# Tuning a minibinder against TgtA5 cluster protein 2

This site on the bacterial TgtA5 cluster protein 2 poses a mixed chemical problem. Greasy methionines, valine and proline lie among arginines, histidines and loop backbone, so a binder has to cover nonpolar surface while satisfying nearby polar groups. The starting 91-residue minibinder approaches it mainly with its first and fourth helices and nearby loops.

Target sequence: MNKRLHLITTCTRRKAGSVEDTVFPGDASLDDAFDGWYRLIAQAARRPGRVLETGELYRGAHWLRARGIAARWPGIELWAMSAGLGLRHHTDPAVAYEATFHAMPFAPATVWGSLTARPPLAGRCASLAELMQRCPDDRFVIAGSPVYISAAEQDILAGVSALHDAATQLIIVTSQGYRGPLQPFLKRSRADMMATLKSNMTCLNIACAGALIDAMMQADARQAATI

Starting binder: MTEEELEKYVSHVSEHVYDQFMVTDKKNREEIKKILHELIKAMFSSPPDEKKIKEAEKKLEALLKKIVGEKNASDLKPEMFRDFIKSVLLE

Here is the predicted structure of the unmutated complex.
């Protein structure tokens, strides 16, 4: 059985390399801002030494913890939800950039919709809906803050119908602040888990996801031993 | 620490708090930013101003519990914010 587990989590502010002038334009209409953004990303990608794998781009503790989870178990695919680049497999090309949902003058869901409909860089999969449609038997653990979950809400909902048994295939790890139609899939992270998970608030979602994945992979190993 | 650096830190940490607690109301956002300004300034004093740190931590905890509801934030304690801020600023 070659079922994969997709660990999907959020980017970090700290990045490898220089952002230089690859900063999301904040004073234009939606179309003009994204046209400018695509041009800036394309220009950065043409410069020698600027392109790296997405997994090597993010340097914050949250992302490093995610890489540790993916390295601990066989069969884990690691993805980043990037406010600047959209959905990125850890092997997808990336460039350093400056863009956050908070700093952009558009609703996060509008930004995510634009990036997934027209990605600034080629990648293995443009959206969570497309990923679930391509991989209807796989498992998905999405770990992120409420703003990232809310930004991707419609993308995730569109993909859920493609899953053969979404109730067992999809887990969303986020804090108590998220309210919305993804509630049936939630595993809430809480501040009182930090000591047990050896985490702080910024890493709490990924730490909780790591514990869930460890339990799932251990259960898989026990079932394999009985067959 | 310059006033410009302080404002950059305060804005950055505020964004994470707004996100973590889904704070959307402008008045609440402004009040959180004001408390974080006091807290971060006290943390980066030489030496750190422990009295002002603890005062600001209690204010922030009380405000966040009011915003999200006591039930939803019952596990939140004021001493968690200093570590949270440090981890955000190291990102």
């Amino acid at each position: 059985m070659n079922k994969r587990l997709h660990l999907i989590t959020t980017c970090t502010r700290r990045k490898a390399g220089s952002v230089e002038d690859t900063v999301f334009p904040g004073d234009a209409s939606l179309d003009d801002a994204f046209d400018g953004w695509y041009r800036l990303i394309a220009q950065a990608a043409r410069r020698p030494g600027r392109v790296l794998e997405t997994g090597e781009l993010y340097r914050g503790a949250h992302w490093l913890r995610a890489r540790g989870i993916a390295a601990r178990w066989p069969g884990i695919e690691l993805w980043a939800m990037s406010a600047g680049l959209g959905l990125r497999h850890h092997t997808d090309p990336a460039v350093a950039y400056e863009a956050t949902f908070h700093a952009m003058p558009f609703a996060p869901a509008t930004v995510w919709g634009s990036l997934t409909a027209r990605p600034p860089l080629a990648g293995r999969c443009a959206s969570l809906a497309e990923l679930m449609q391509r991989c209807p038997d796989d498992r998905f653990v999405i770990a992120g803050s409420p703003v990232y979950i809310s930004a991707a809400e419609q993308d995730i909902l569109a993909g859920v119908s493609a899953l053969h048994d979404a109730a067992t295939q999809l887990i969303i790890v986020t804090s108590q602040g998220y309210r919305g139609p993804l509630q049936p899939f939630l595993k809430r992270s809480r501040a009182d888990m930090m000591a047990t998970l050896k985490s702080n608030m910024t890493c709490l979602n990924i730490a909780c996801a790591g514990a869930l994945i460890d339990a799932m992979m251990q259960a898989d190993a026990r079932q394999a031993a009985t067959i | 620490m310059t006033e410009e650096e302080l404002e950059k830190y305060v804005s950055h940490v505020s964004e994470h708090v707004y996100d973590q607690f889904m704070v959307t109301d402008k008045k609440n956002r402004e009040e959180i930013k004001k408390i974080l300004h006091e807290l971060i300034k006290a943390m980066f004093s030489s030496p750190p101003d422990e009295k002002k740190i603890k005062e600001a931590e209690k204010k922030l905890e009380a405000l966040l519990k009011k915003i999200v509801g006591e039930k939803n934030a019952s596990d939140l304690k004021p001493e968690m914010f200093r570590d949270f801020i440090k981890s955000v600023l190291l990102e």

All structures and binding effects here are computed, so treat them as informed guesses rather than measurements. Each round tests a mutation on the incumbent, the best design so far.

## Round 1: isoleucine in place of His12

Isoleucine in place of the binder's His12 is predicted to be advantageous, and this design becomes the incumbent. Both side chains rest against target Arg13 from helix 1, but isoleucine may suit arginine's hydrocarbon stem better. The binder's tail also gains hydrogen bonds to target Arg13, Arg14 and His62, while binder Tyr18 leaves target His102.

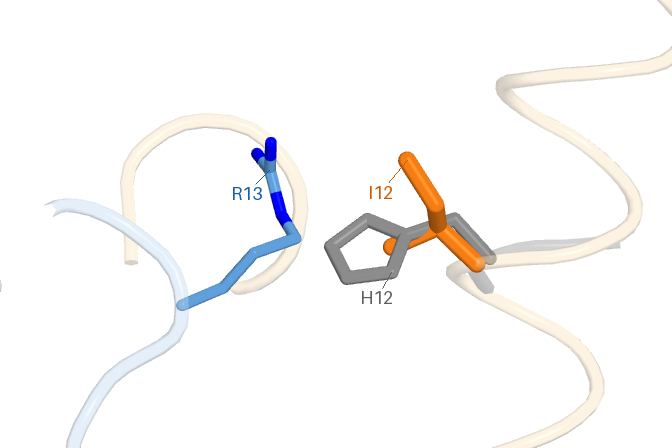
Isoleucine in place of His12 beside target Arg13, with the old side chain gray, the new one orange and target residues blue. Here and below, any dashes link polar atoms that lie close in one sampled model; the text counts only contacts that most of the models share.

## Round 2: methionine in place of Leu90

Methionine in place of Leu90 leaves predicted affinity about level, so the incumbent stays. This binder position, at the end of helix 4, hydrogen-bonds to target Arg14 through its backbone, which methionine does just as leucine does.

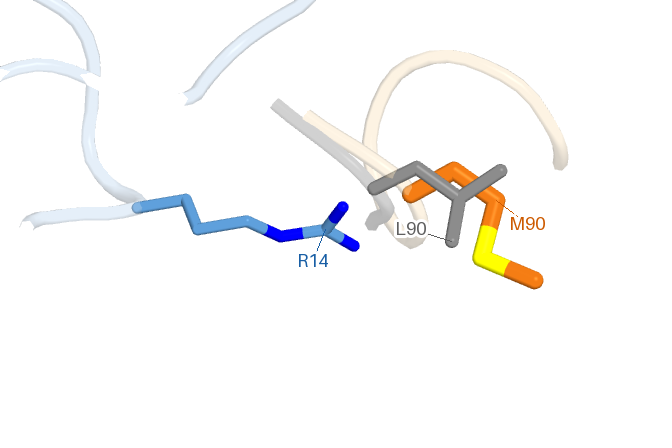
Methionine in place of Leu90, with target Arg14.

## Round 3: valine in place of Leu89

With valine in place of Leu89, the modelled interaction gets weaker, and leucine is kept. The binder's backbone bond from here to target Arg13 disappears, leaving valine without a stable contact. Beta-branched residues are less comfortable in helices, so valine may unsettle the end of helix 4.

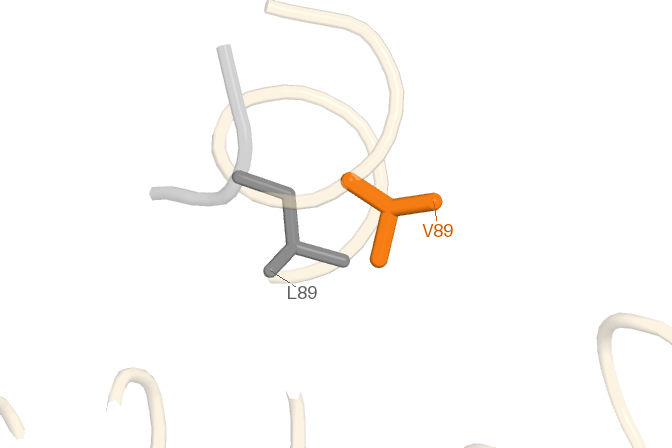
Valine in place of Leu89, with the old binder laid onto the new pose and no target residue near enough to draw.

## Round 4: arginine in place of Asp19

Arginine in place of Asp19 is predicted to be severely damaging and is discarded. The binder's aspartate, on helix 1, hydrogen-bonds to target Ser145 and the backbone of Val147. A long cation is presumably a poor substitute for that compact acceptor, though the variant has no reliable pose to inspect.

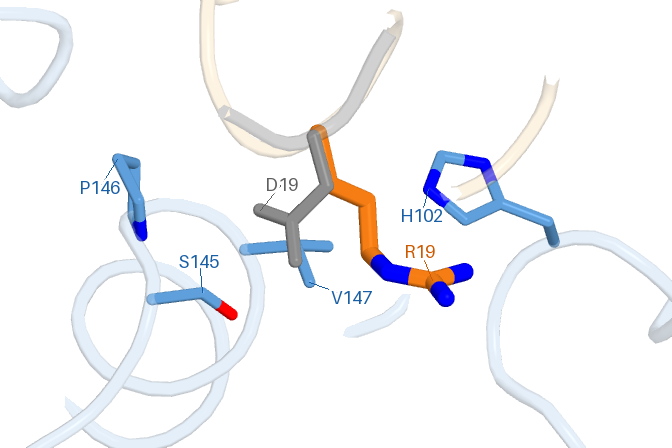
Arginine in place of Asp19, laid onto the earlier pose, with target His102, Ser145, Pro146 and Val147.

## Round 5: glutamine in place of Glu15

Predicted affinity falls with glutamine in place of Glu15, so glutamate stays. Both lie against target His102, with the hydrogen bond shifting from the binder's backbone to the glutamine side chain. Nearby, binder Asp19 loses its bonds to target Ser145 and Val147. Since the shape hardly changes, the negative charge may be what matters.

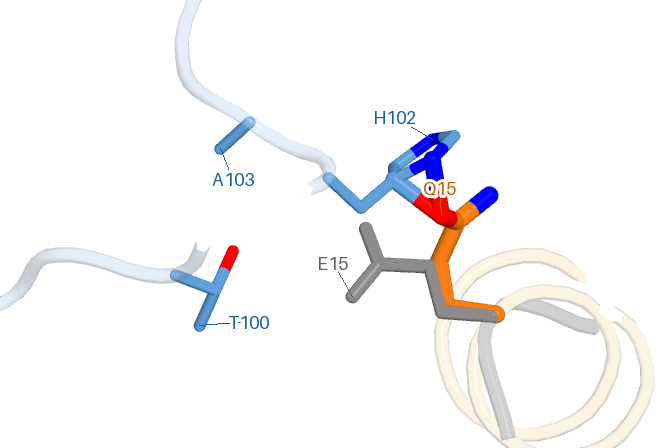
Glutamine in place of Glu15, with target Thr100, His102 and Ala103.

## Round 6: phenylalanine in place of Glu91

Phenylalanine in place of Glu91 is expected to reduce affinity and is dropped. The binder's terminal glutamate pairs backbone to backbone with target Arg13 and Arg14, and hydrogen-bonds to the main chain of Ala61 and His62. A ring cannot replace a carboxylate in those latter bonds, a likely explanation, although the variant's placement is uncertain.

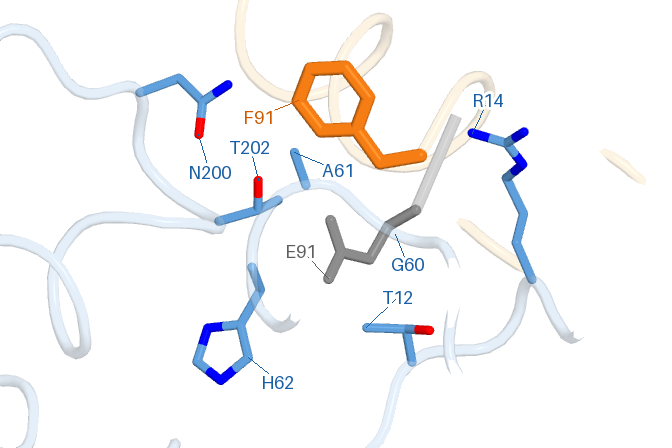
Phenylalanine in place of Glu91, laid onto the earlier pose, with target residues including Arg14, Ala61 and His62.

## Round 7: phenylalanine in place of Leu90

The modelled interaction weakens with phenylalanine in place of Leu90, leaving the incumbent unchanged. The backbone bond to target Arg14 survives, but binder Leu89 loses its bond to target Arg13, and binder Glu91 stops packing against target Thr12 and His62. The rigid ring may disturb its neighbors in a way flexible methionine does not.

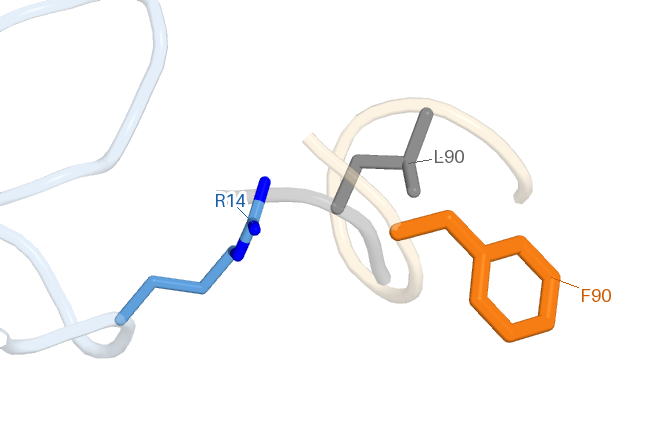
Phenylalanine in place of Leu90, with target Arg14.

## Round 8: asparagine in place of Leu90

Asparagine in place of Leu90 is predicted to be tolerated, without displacing the incumbent. The backbone again holds target Arg14, so a greasy side chain seems unnecessary. Binder Asp19 gives up its bonds to target Ser145 and Val147 while binder Tyr18 and Arg29 reach target His102, suggesting that those aspartate bonds are replaceable.

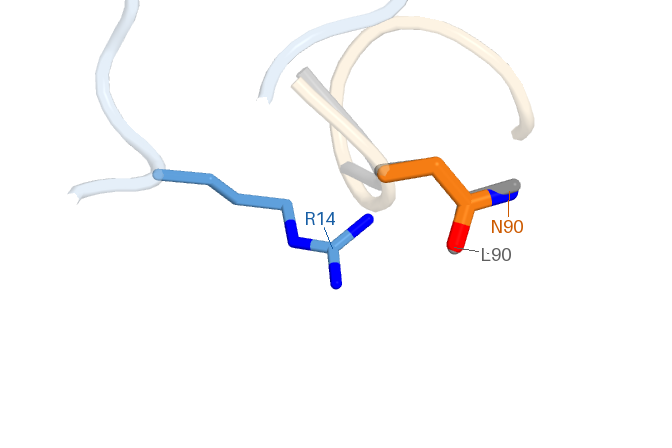
Asparagine in place of Leu90, with target Arg14.

## Round 9: alanine in place of Val88

With alanine in place of Val88, predicted affinity rises sharply, making this the new incumbent. The binder's valine presses on target Thr202, whereas alanine only grazes Thr202 and Arg13. On helix 1, binder Tyr18 and Asp19 engage target His102, and Asp19 releases its bonds to Ser145 and Val147. A smaller, helix-friendly residue may let the binder seat better, but the contacts alone don't explain so large a gain.

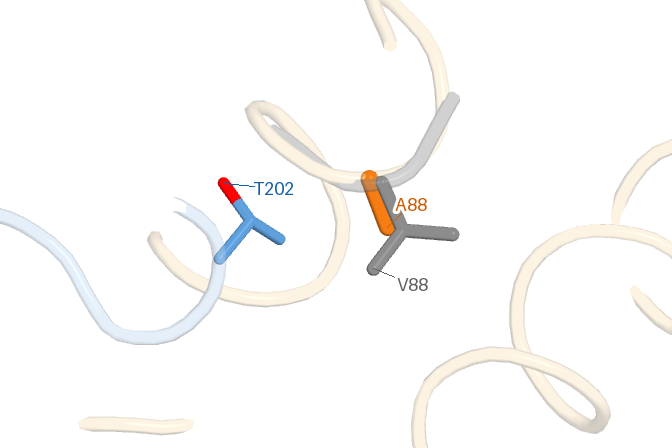
Alanine in place of Val88, with target Thr202.

## Round 10: glutamate in place of Leu90

Predicted affinity holds steady with glutamate in place of Leu90, and leucine remains. Glutamate keeps the backbone bond to target Arg14 and adds a salt bridge with it. Such a pair often gains little, perhaps here because both charges are already well served by water.

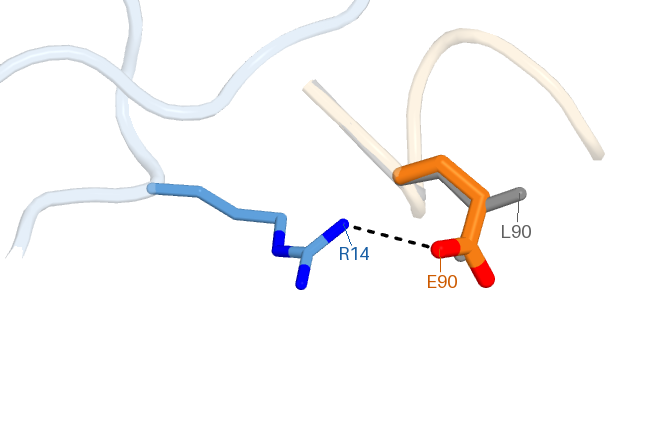
Glutamate in place of Leu90, with target Arg14.

## Round 11: arginine in place of Gln20

Arginine in place of Gln20 is predicted to be tolerated but is not adopted. Both residues bond to target Ser175 through the backbone of helix 1 and lean on target Met201. Arginine also packs against Ser175 and hydrogen-bonds to target Ser189, gains possibly offset by the cost of immobilizing a long side chain.

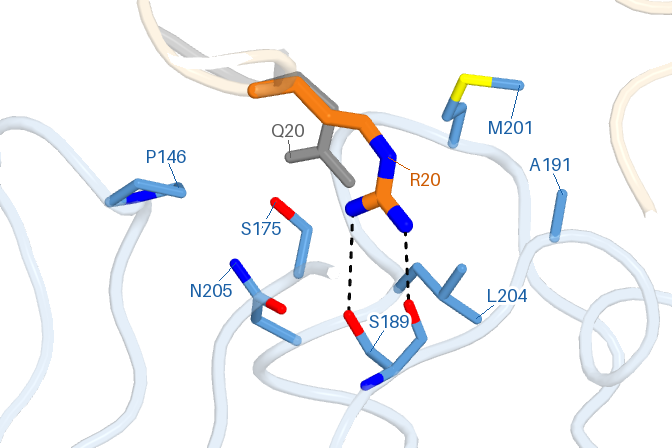
Arginine in place of Gln20, with target residues including Ser175, Ser189 and Met201.

## Round 12: arginine in place of Leu89

Arginine in place of Leu89 is expected to reduce affinity, so the incumbent stands. Like valine, it loses the backbone bond to target Arg13, and it only brushes Arg14. The tail's contacts shift toward target Ala61, and binder Asp75 loses its salt bridge to target Arg190. Both substitutions suggest that leucine helps position this stretch of backbone.

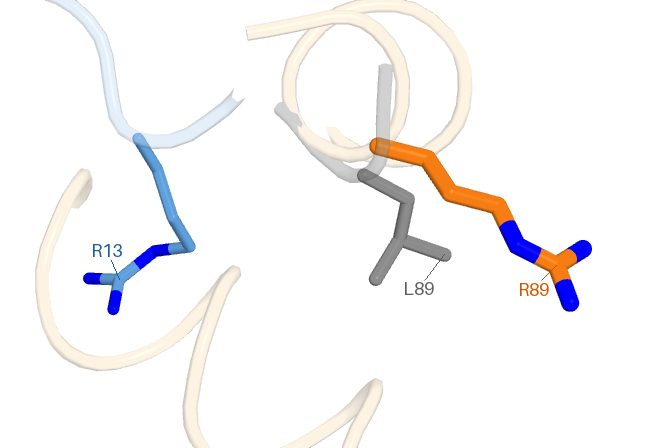
Arginine in place of Leu89, with target Arg13.

## Round 13: glutamine in place of Leu76

The modelled interaction gets much weaker with glutamine in place of Leu76, which is rejected. Either residue, in the loop before helix 4, only skims target Ala191 and Met201. However, neighboring binder Asp75 loses its packing on target Ala191 and Asp192 and its bond to the Asp192 backbone. Leucine may brace this loop through hydrophobic packing that a polar amide cannot supply.

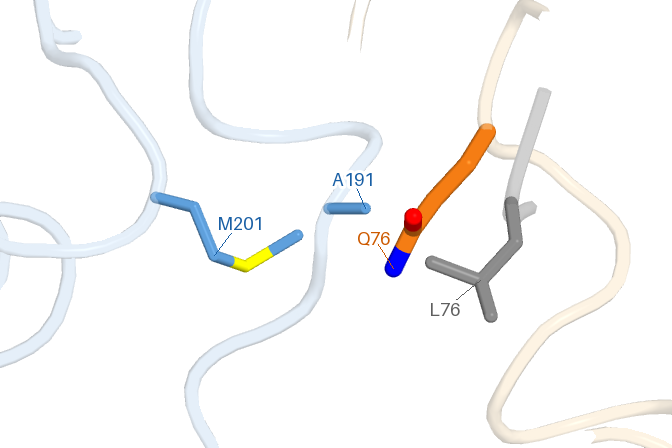
Glutamine in place of Leu76, with target Ala191 and Met201.

## Round 14: methionine in place of Phe84

Methionine in place of Phe84 is predicted to be damaging, so the ring stays. From helix 4, the binder's phenylalanine covers target Met201 and Thr202, while methionine reaches only Met201. The broad aromatic face probably fills this surface better.

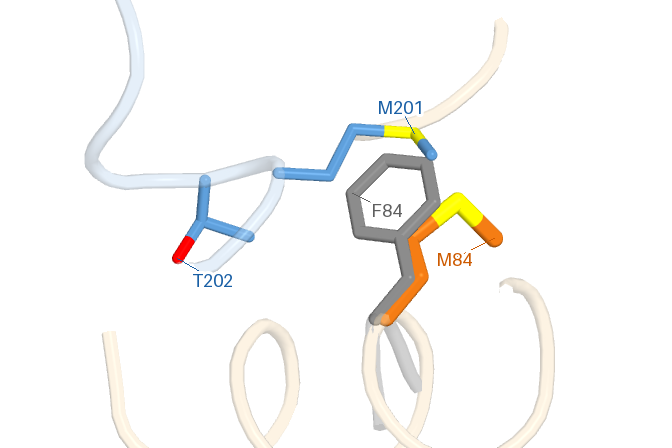
Methionine in place of Phe84, with target Met201 and Thr202.

## Round 15: threonine in place of Met80

Predicted affinity falls with threonine in place of Met80, and the incumbent is retained. The binder's methionine spans target Ala191, Met194 and Met201, but threonine touches only Met194, and the salt bridge from binder Asp75 to target Arg190 breaks. Threonine is probably too short and polar for this patch.

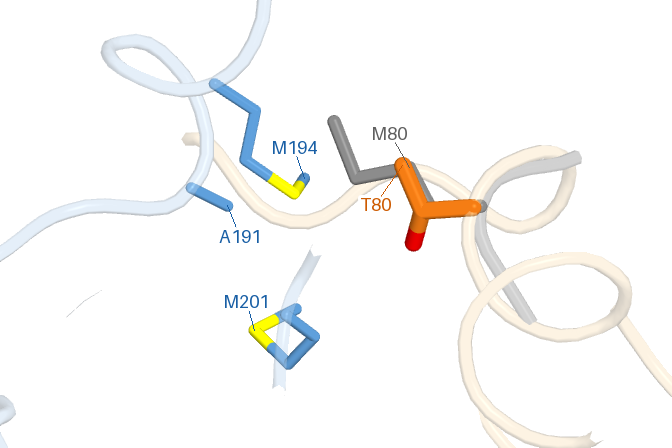
Threonine in place of Met80, with target Ala191, Met194 and Met201.

## The resulting design

The best design, from round 9, carries isoleucine in place of His12 and alanine in place of Val88. Its predicted binding is far stronger than the starting design's, and its interface is modelled with confidence.

Final binder: MTEEELEKYVSIVSEHVYDQFMVTDKKNREEIKKILHELIKAMFSSPPDEKKIKEAEKKLEALLKKIVGEKNASDLKPEMFRDFIKSALLE

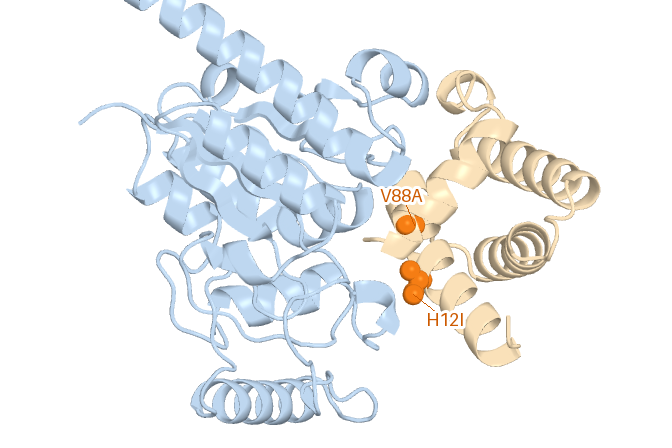
The final complex, with the target pale blue, the binder pale orange and the changed side chains as orange spheres.

## What this target wants

The predictions favor large hydrophobic side chains over the target's Met194 and Met201 patch, supplied by binder Met80 and Phe84, with Leu76 apparently supporting the Asp75 loop. They also favor isoleucine at binder position 12, against target Arg13, and a small alanine at 88, near target Thr202.

On the polar surfaces, the predictions prefer acids: binder Glu15 and Asp19 near target His102, and Glu91 against the backbone of target Ala61 and His62. Binder Leu89 seems to keep the tail aligned with target Arg13. Positions 20 and 90 bond through their backbones and allow some variety, though extra polar contacts there bring no predicted gain.

The changes they disfavor most are arginine at 19 and glutamine at 76. Also avoid glutamine at 15, aromatic rings at 90 or 91, valine or arginine at 89, and smaller side chains at 80 or 84.